User: The target is ribosomal protein S27 from Methylocystaceae.

Target sequence: MTPYSILILICSLSVSPSDCRPETAIDVVQGPKVASALQCGLMGQTTIAGVAIAPREGQEYMKIVCRRPA

Starting minibinder sequence: SIRELLNDLKEAAKKAKYESFEKENGGRLKKLPQLPKYGKDYESFYLTIDPNGTKWIMVVIKEDDPNVPEWFLFPIS

The two are predicted to dock like this:
């Protein structure tokens, strides 16, 4: 059972971390499902390395959100 | 501000001795020193290297809900 899902958000540096949400993000990437919260951070980085979407240095940042279904 | 945080973390990375640790998945983390100015909102800071060789500063947020951990990552050269 892998109850955590990974959501990766790309946000502008002008957007605070608390306001960086799927509805305000520049890009949203669905990551894999993982078994633990620790795996969310590690797999989030691995997921970004595998896609053509990356935050622009000095303009954007990435937020990794780990969510339980339900 | 996030820009101020990023600049302070870049400076901390230049000054600090890094502790590297290897994981079976190939990840590499170097812990950065705590910044007292930001300690209320942020738990820890790391320098990470992804599989493409890109370096990132990783920020672990203090969360009220331990079931929804959040990380911020800033690409650096």
């Amino acid at each position: 059972m892998t109850p955590y899902s990974i959501l990766i958000l790309i946000c502008s540096l002008s957007v605070s971390p608390s306001d960086c949400r799927p509805e305000t993000a520049i890009d949203v990437v669905q990551g894999p499902k993982v078994a633990s919260a620790l795996q969310c951070g590690l797999m989030g980085q691995t997921t970004i390395a595998g896609v053509a979407i990356a935050p622009r240095e000095g303009q954007e940042y990435m937020k990794i959100v780990c969510r339980r279904p339900a | 501000s996030i820009r101020e945080l990023l600049n302070d973390l870049k400076e901390a990375a230049k000054k600090a001795k890094y502790e590297s640790f290897e994981k079976e998945n190939g990840g590499r983390l170097k812990k950065l020193p705590q910044l007292p100015k930001y300690g209320k909102d942020y738990e820890s800071f790391y320098l990470t290297i992804d599989p493409n060789g890109t370096k990132w500063i990783m920020v672990v947020i203090k969360e009220d809900d331990p079931n929804v951990p959040e990380w911020f990552l800033f690409p650096i050269s």

Advisor: Every structure and binding effect described here is computed, not measured.

User: What do Lys23→Gln and Asn52→Glu do to the starting binder?

Advisor: The pair is computed to be unfavorable, so the starting design remains the parent, on which substitutions are made. Binder Asn52 hydrogen-bonds from a loop to the backbone of target Ala49, whereas glutamate only grazes that residue. Position 23 has no lasting contact either way, making the lost bond the likelier cause.

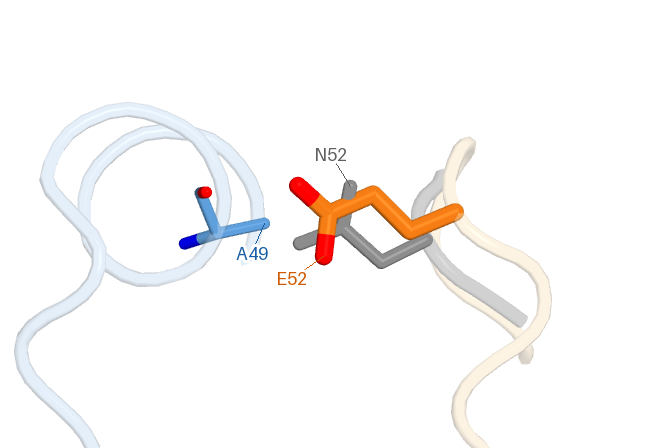
Asn52→Glu beside target Ala49, with the old side chain gray, the new one orange and the target blue. The close-ups each come from a single predicted structure, whose polar contacts are dashed; the text goes by what most predictions agree on, which may be fewer bonds.

User: What about Tyr42→Phe with Ile76→Met?

Advisor: This design is predicted to bind worse and is set aside. Binder position 42 stays off the interface, and either residue at 76 just brushes target Glu57. Binder Trp71 trades target Cys66 for Leu38, and binder Ser77 gains contact with Glu57, but these shifts do not clearly explain the result.

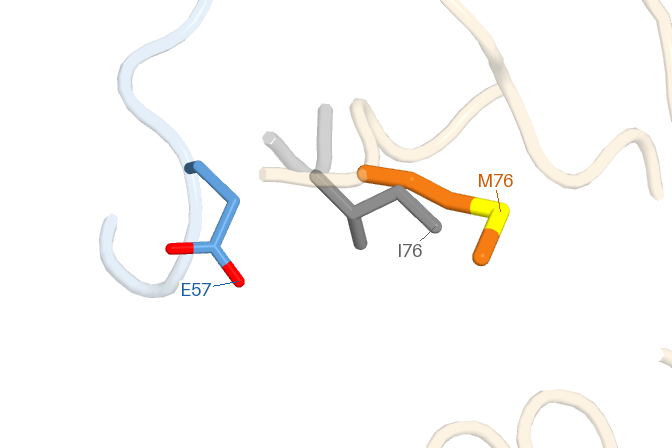
Ile76→Met near target Glu57.

User: How do Asn25→Phe and Trp56→Ser fare together?

Advisor: Predicted binding is about the same, and the parent stays. In a binder loop, Phe25 lies against target Leu38, Gln39 and Leu42, where asparagine hardly reaches Leu42. Serine, however, gives up the packing of Trp56 against target Pro55 and Met62. Elsewhere, binder Arg28 gains a hydrogen bond to target Thr46, and binder Leu73 leaves target Ile64. Gains and losses may cancel.

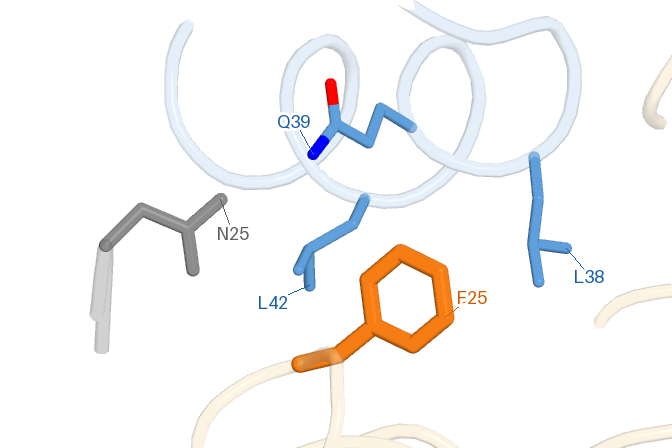
Asn25→Phe with target Leu38, Gln39 and Leu42, the old binder overlaid on the new pose.

User: And Lys23→His alone?

Advisor: It performs on a par with the parent in silico and is not kept. Histidine rests against target Leu42, where lysine has no stable partner, while binder Trp71 loses target Cys66. A new contact need not bring a net gain.

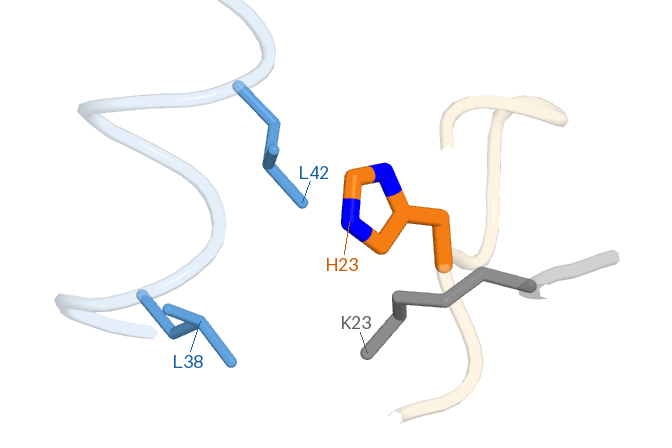
Lys23→His near target Leu38 and Leu42.

User: What happens with Glu70→Asp?

Advisor: The substitution is computed to be neutral, leaving the parent in place. Both acids lie against target Lys63 and form a salt bridge with it, so the shorter side chain seems to do the same job. Binder Pro69 loses its packing against target Cys66 at no evident cost.

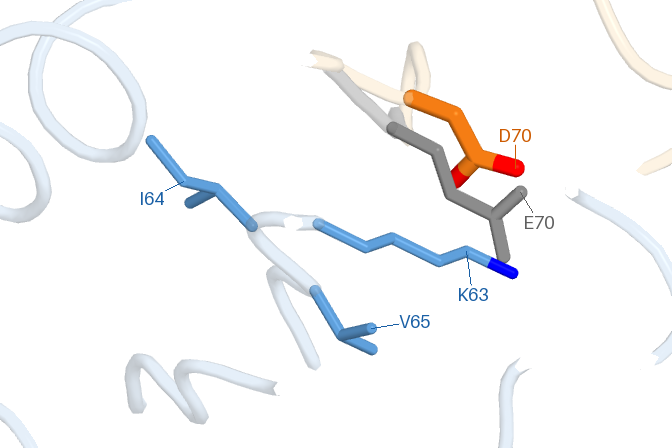
Glu70→Asp with target Lys63, Ile64 and Val65.

User: How about Phe72→Arg?

Advisor: The design is expected to bind about as well as the parent, which is retained. Binder Phe72 touches target Pro17, Tyr61 and Lys63. Arginine keeps only Pro17, and binder Glu70 stops packing against Lys63. An aromatic ring therefore appears dispensable at this strand position.

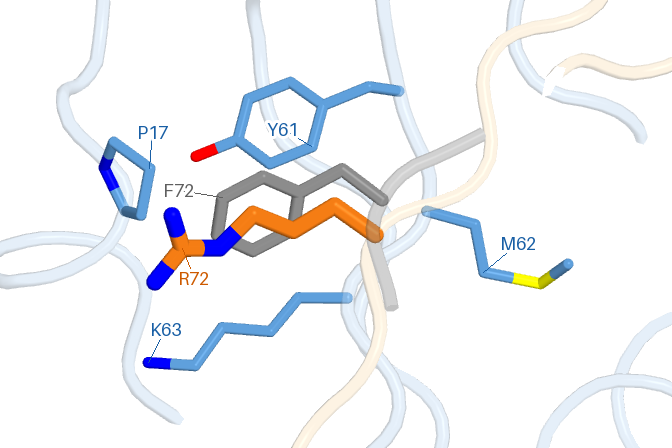
Phe72→Arg with target Pro17, Tyr61, Met62 and Lys63.

User: What does Ile2→Leu do?

Advisor: It is predicted to bind better, and this design becomes the parent. From the binder's first helix, isoleucine reaches only target Pro17, while leucine also meets Leu13 and Tyr61. The side chains are the same size, but leucine branches farther from the backbone, which probably suits the shape of this hydrophobic patch.

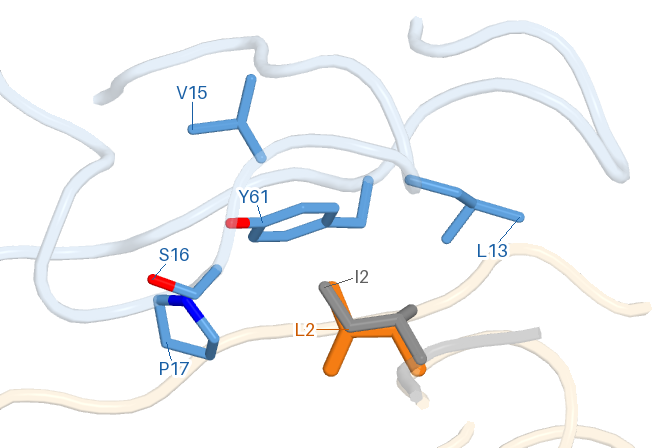
Ile2→Leu among target Leu13, Pro17 and Tyr61.

User: And Leu2→Phe at the same position?

Advisor: Phenylalanine underperforms in silico, so Leu2 stays. The ring keeps target Pro17 and Tyr61 but loses Leu13. With isoleucine also behind leucine, the patch seems to reward fit more than hydrophobic bulk.

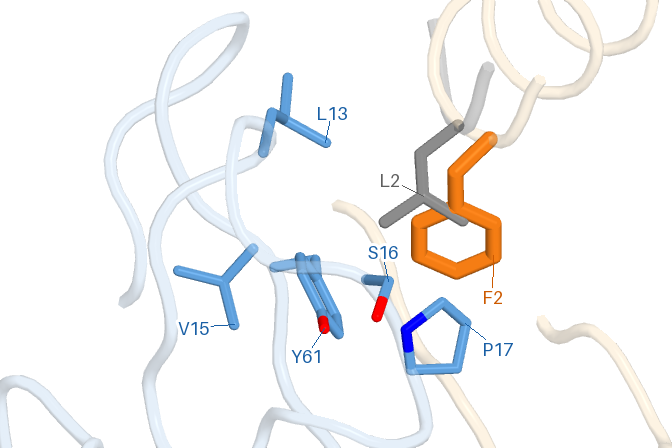
Leu2→Phe among target Leu13, Pro17 and Tyr61.

User: What comes of Gly27→Ile with Glu70→Gly?

Advisor: The result is a better predicted binder, and both substitutions enter the parent. Binder Gly27 has no lasting contact, whereas Ile27 extends from its strand onto Leu42, Gln45 and Thr46 of a target helix. Binder Glu24 and Asn25 also settle against target Leu42 and Met43, respectively, and binder Val68 replaces Pro69 against target Cys66. Gly70 gives up the salt bridge to target Lys63. The added helix coverage plausibly drives the gain, though neither substitution is tested alone.

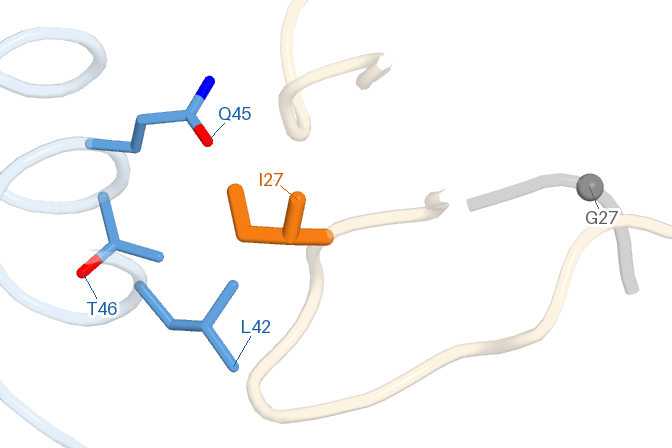
Gly27→Ile with target Leu42, Gln45 and Thr46, the old binder overlaid on the new pose.

User: How does Glu63→Thr with Phe72→Leu compare?

Advisor: It outperforms the parent in silico and takes its place. Binder Glu63 only skims target Lys63, and threonine makes no steady contact. Leu72 keeps the ring's partners, target Pro17, Tyr61 and Lys63, with a smaller side chain. Binder Leu2 loses target Leu13, and binder Trp71 loses target Ala37 and Cys66. The contacts do not explain the gain, and neither substitution can take sole credit.

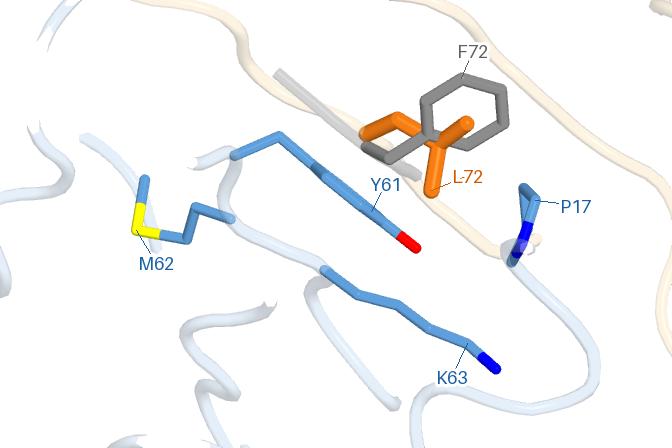
Phe72→Leu with target Pro17, Tyr61, Met62 and Lys63.

User: What about Met58→Ile and Gly70→Leu?

Advisor: This is expected to be a far weaker binder and is dropped. Binder Met58 lightly touches target Gly41, Leu42 and Gln45, while isoleucine brushes only Gln45. Binder Leu70 gains target Lys63, and binder Ile61 gains target Pro17, but binder Glu24, Asn25 and Asp50 lose their packing along the target helix. Either substitution might shift how the binder sits against that helix.

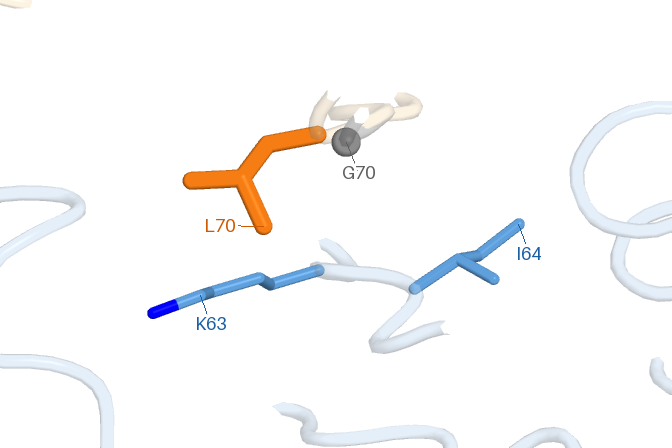
Gly70→Leu beside target Lys63 and Ile64.

User: What do Glu19→Val and Trp71→Glu do?

Advisor: They are computed to be strongly unfavorable, so the parent stands. Binder Trp71 covers target Cys40, Gly41 and Ile64. Glutamate preserves the backbone hydrogen bond to Ile64 but packs only against Gly41, and binder Asn25 and Val68 also lose contacts. Position 19 is off the interface either way, which points to the tryptophan. Glycine leaves room on a helix surface that a broad ring can fill, and a charged carboxylate is probably a poor replacement there.

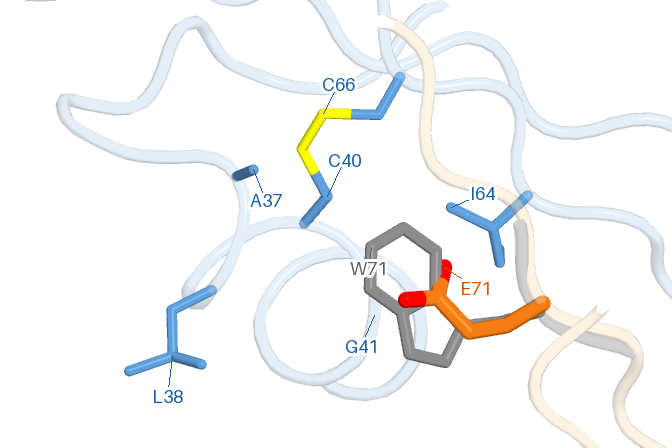
Trp71→Glu with target Ala37, Cys40, Gly41, Ile64 and Cys66.

User: And Pro51→Lys with Leu73→Tyr?

Advisor: That design is a poorer predicted binder and is not adopted. Binder position 51 makes only glancing contact either way. Tyr73 keeps leucine's backbone bond to target Met62 and its packing against Gln45 and Ile64, adding a hydrogen bond to the Gly41 backbone. However, both it and binder Trp56 now lack packing against Met62. The larger, more polar side chain may disturb this hydrophobic cluster by more than the new bond repays.

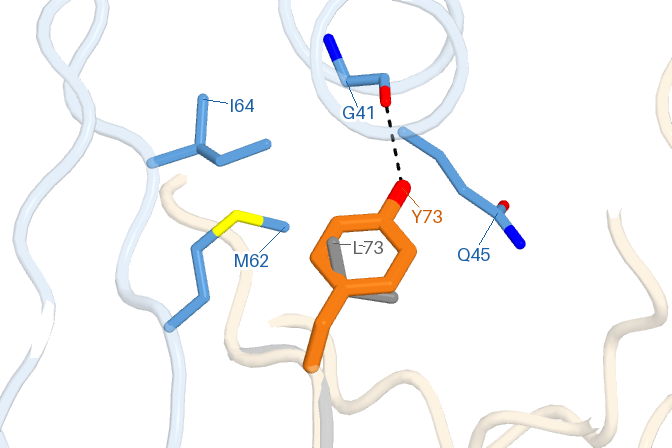
Leu73→Tyr with target Gly41, Gln45, Met62 and Ile64.

User: How do Trp56→Leu and Ser77→Lys fare?

Advisor: The pair underperforms in silico, and neither is kept. Binder Trp56 spans target Pro55 and Met62, whereas leucine merely grazes Gln45 and Met62. The backbone of binder Lys77 gains a hydrogen bond to target Glu57, and binder Arg3 meets target Leu13, but these apparently cannot offset the missing ring.

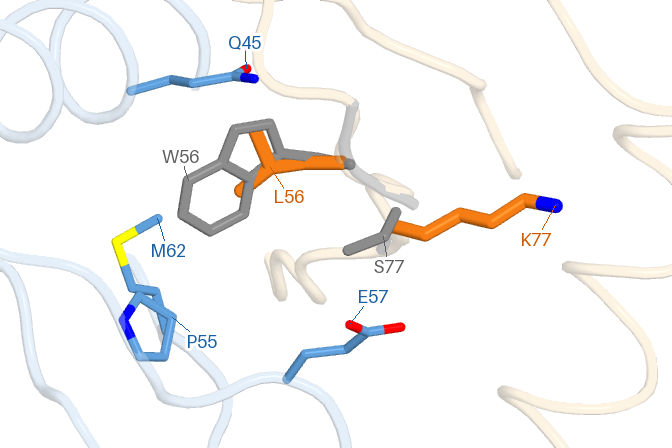
Trp56→Leu and Ser77→Lys with target Gln45, Pro55, Glu57 and Met62.

User: What is the effect of Pro69→Lys?

Advisor: The design is predicted to bind worse, so proline stays. In the parent, this loop residue only skims target Ala37, Leu38 and Cys66. Lysine packs against Ala37 and pairs its backbone with Cys66, while binder Asn67 hydrogen-bonds to target Arg68. In exchange, binder Val68 loses Ala37 and Cys66, and binder Asn25 loses target Met43. Proline's rigidity may hold the loop in a more useful shape.

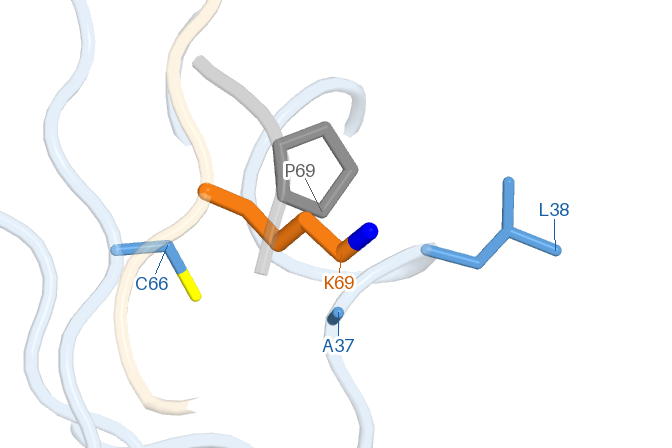
Pro69→Lys near target Ala37, Leu38 and Cys66.

User: What about Arg3→His?

Advisor: Computed binding is essentially unchanged, and the parent keeps Arg3. Arginine hydrogen-bonds to the backbone of target Gly58. Histidine instead leans on target Leu13, which binder Leu2 also regains, so packing seems to make up for the lost polar contact.

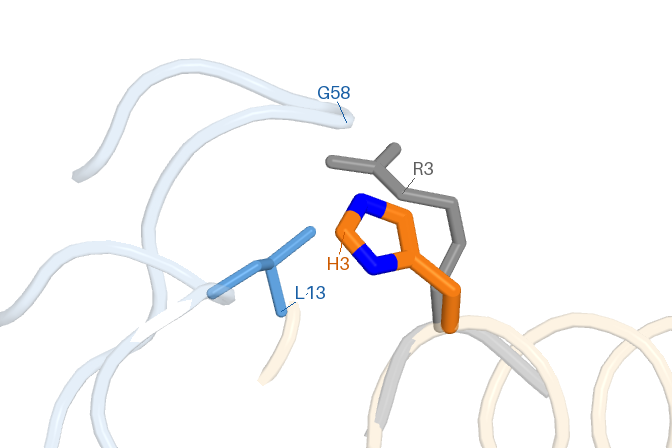
Arg3→His with target Leu13 and Gly58.

User: And Leu2→Ile with Leu72→Asp?

Advisor: This is expected to be a weaker binder, and both leucines stay. Binder Leu2 sits against target Pro17 and Tyr61, while isoleucine scarcely reaches Leu13 and Pro17. Binder Asp72 keeps Pro17 and forms a salt bridge with target Lys63, but also leaves Tyr61. Uncovering that tyrosine may be costly, although isoleucine already trails leucine on its own, so the aspartate's share is uncertain.

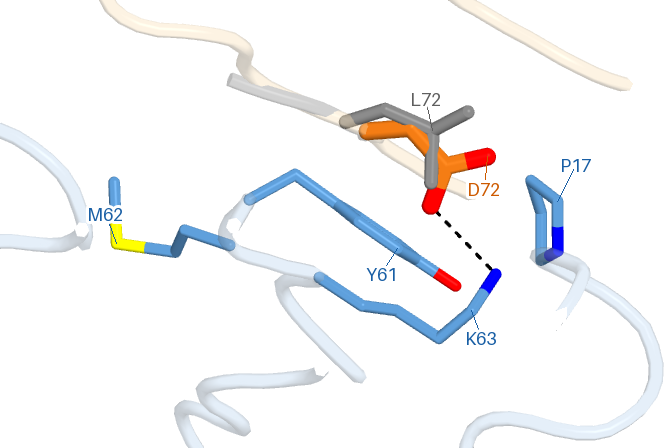
Leu72→Asp with target Pro17, Tyr61, Met62 and Lys63.

User: Which design is best overall?

Advisor: The current parent, which is predicted to bind far better than the start and has a confidently modelled interface. It carries Ile2→Leu, Gly27→Ile, Glu63→Thr, Glu70→Gly and Phe72→Leu.

Its sequence: SLRELLNDLKEAAKKAKYESFEKENGIRLKKLPQLPKYGKDYESFYLTIDPNGTKWIMVVIKTDDPNVPGWLLFPIS

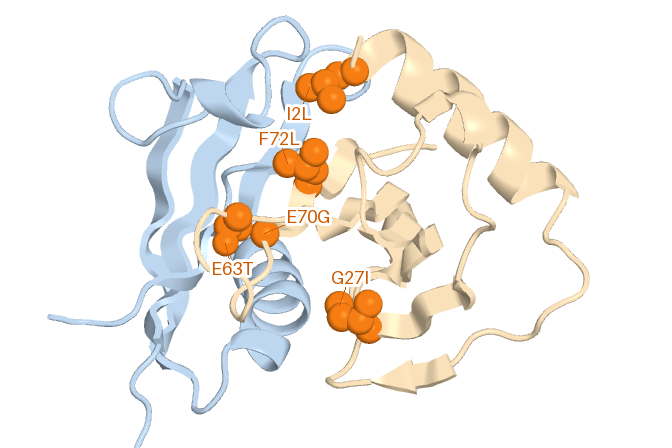
The whole final complex, with the target pale blue, the binder pale orange and side chains that differ from the start as orange spheres.

User: What does this target want from a binder?

Advisor: The predictions favor a binder strand that pairs with the target's backbone at Met62 and Ile64 and carries well-fitted hydrophobic side chains. On the binder, that means a broad ring at Trp71 and a leucine at 73, with Phe74 against target Leu13 and Tyr61, and Pro75 against target Pro55 and Glu57. Binder position 72 is more tolerant, with leucine in the best design.

Around that strand, they favor binder Leu2 against target Pro17 and Tyr61, binder Trp56 over target Pro55 and Met62, and binder Ile27 on the target helix near Leu42. Binder Thr48 and Asn52 supply hydrogen bonds to target Gln45 and Ala49, and proline is preferred to lysine at binder position 69.

They disfavor isoleucine or phenylalanine at binder position 2. With less certainty, because these substitutions come in pairs, they also disfavor glutamate at 52 or 71, leucine at 56, tyrosine at 73, and Ile58 combined with Leu70. Above all, they argue against giving up existing hydrophobic packing for an extra hydrogen bond or salt bridge.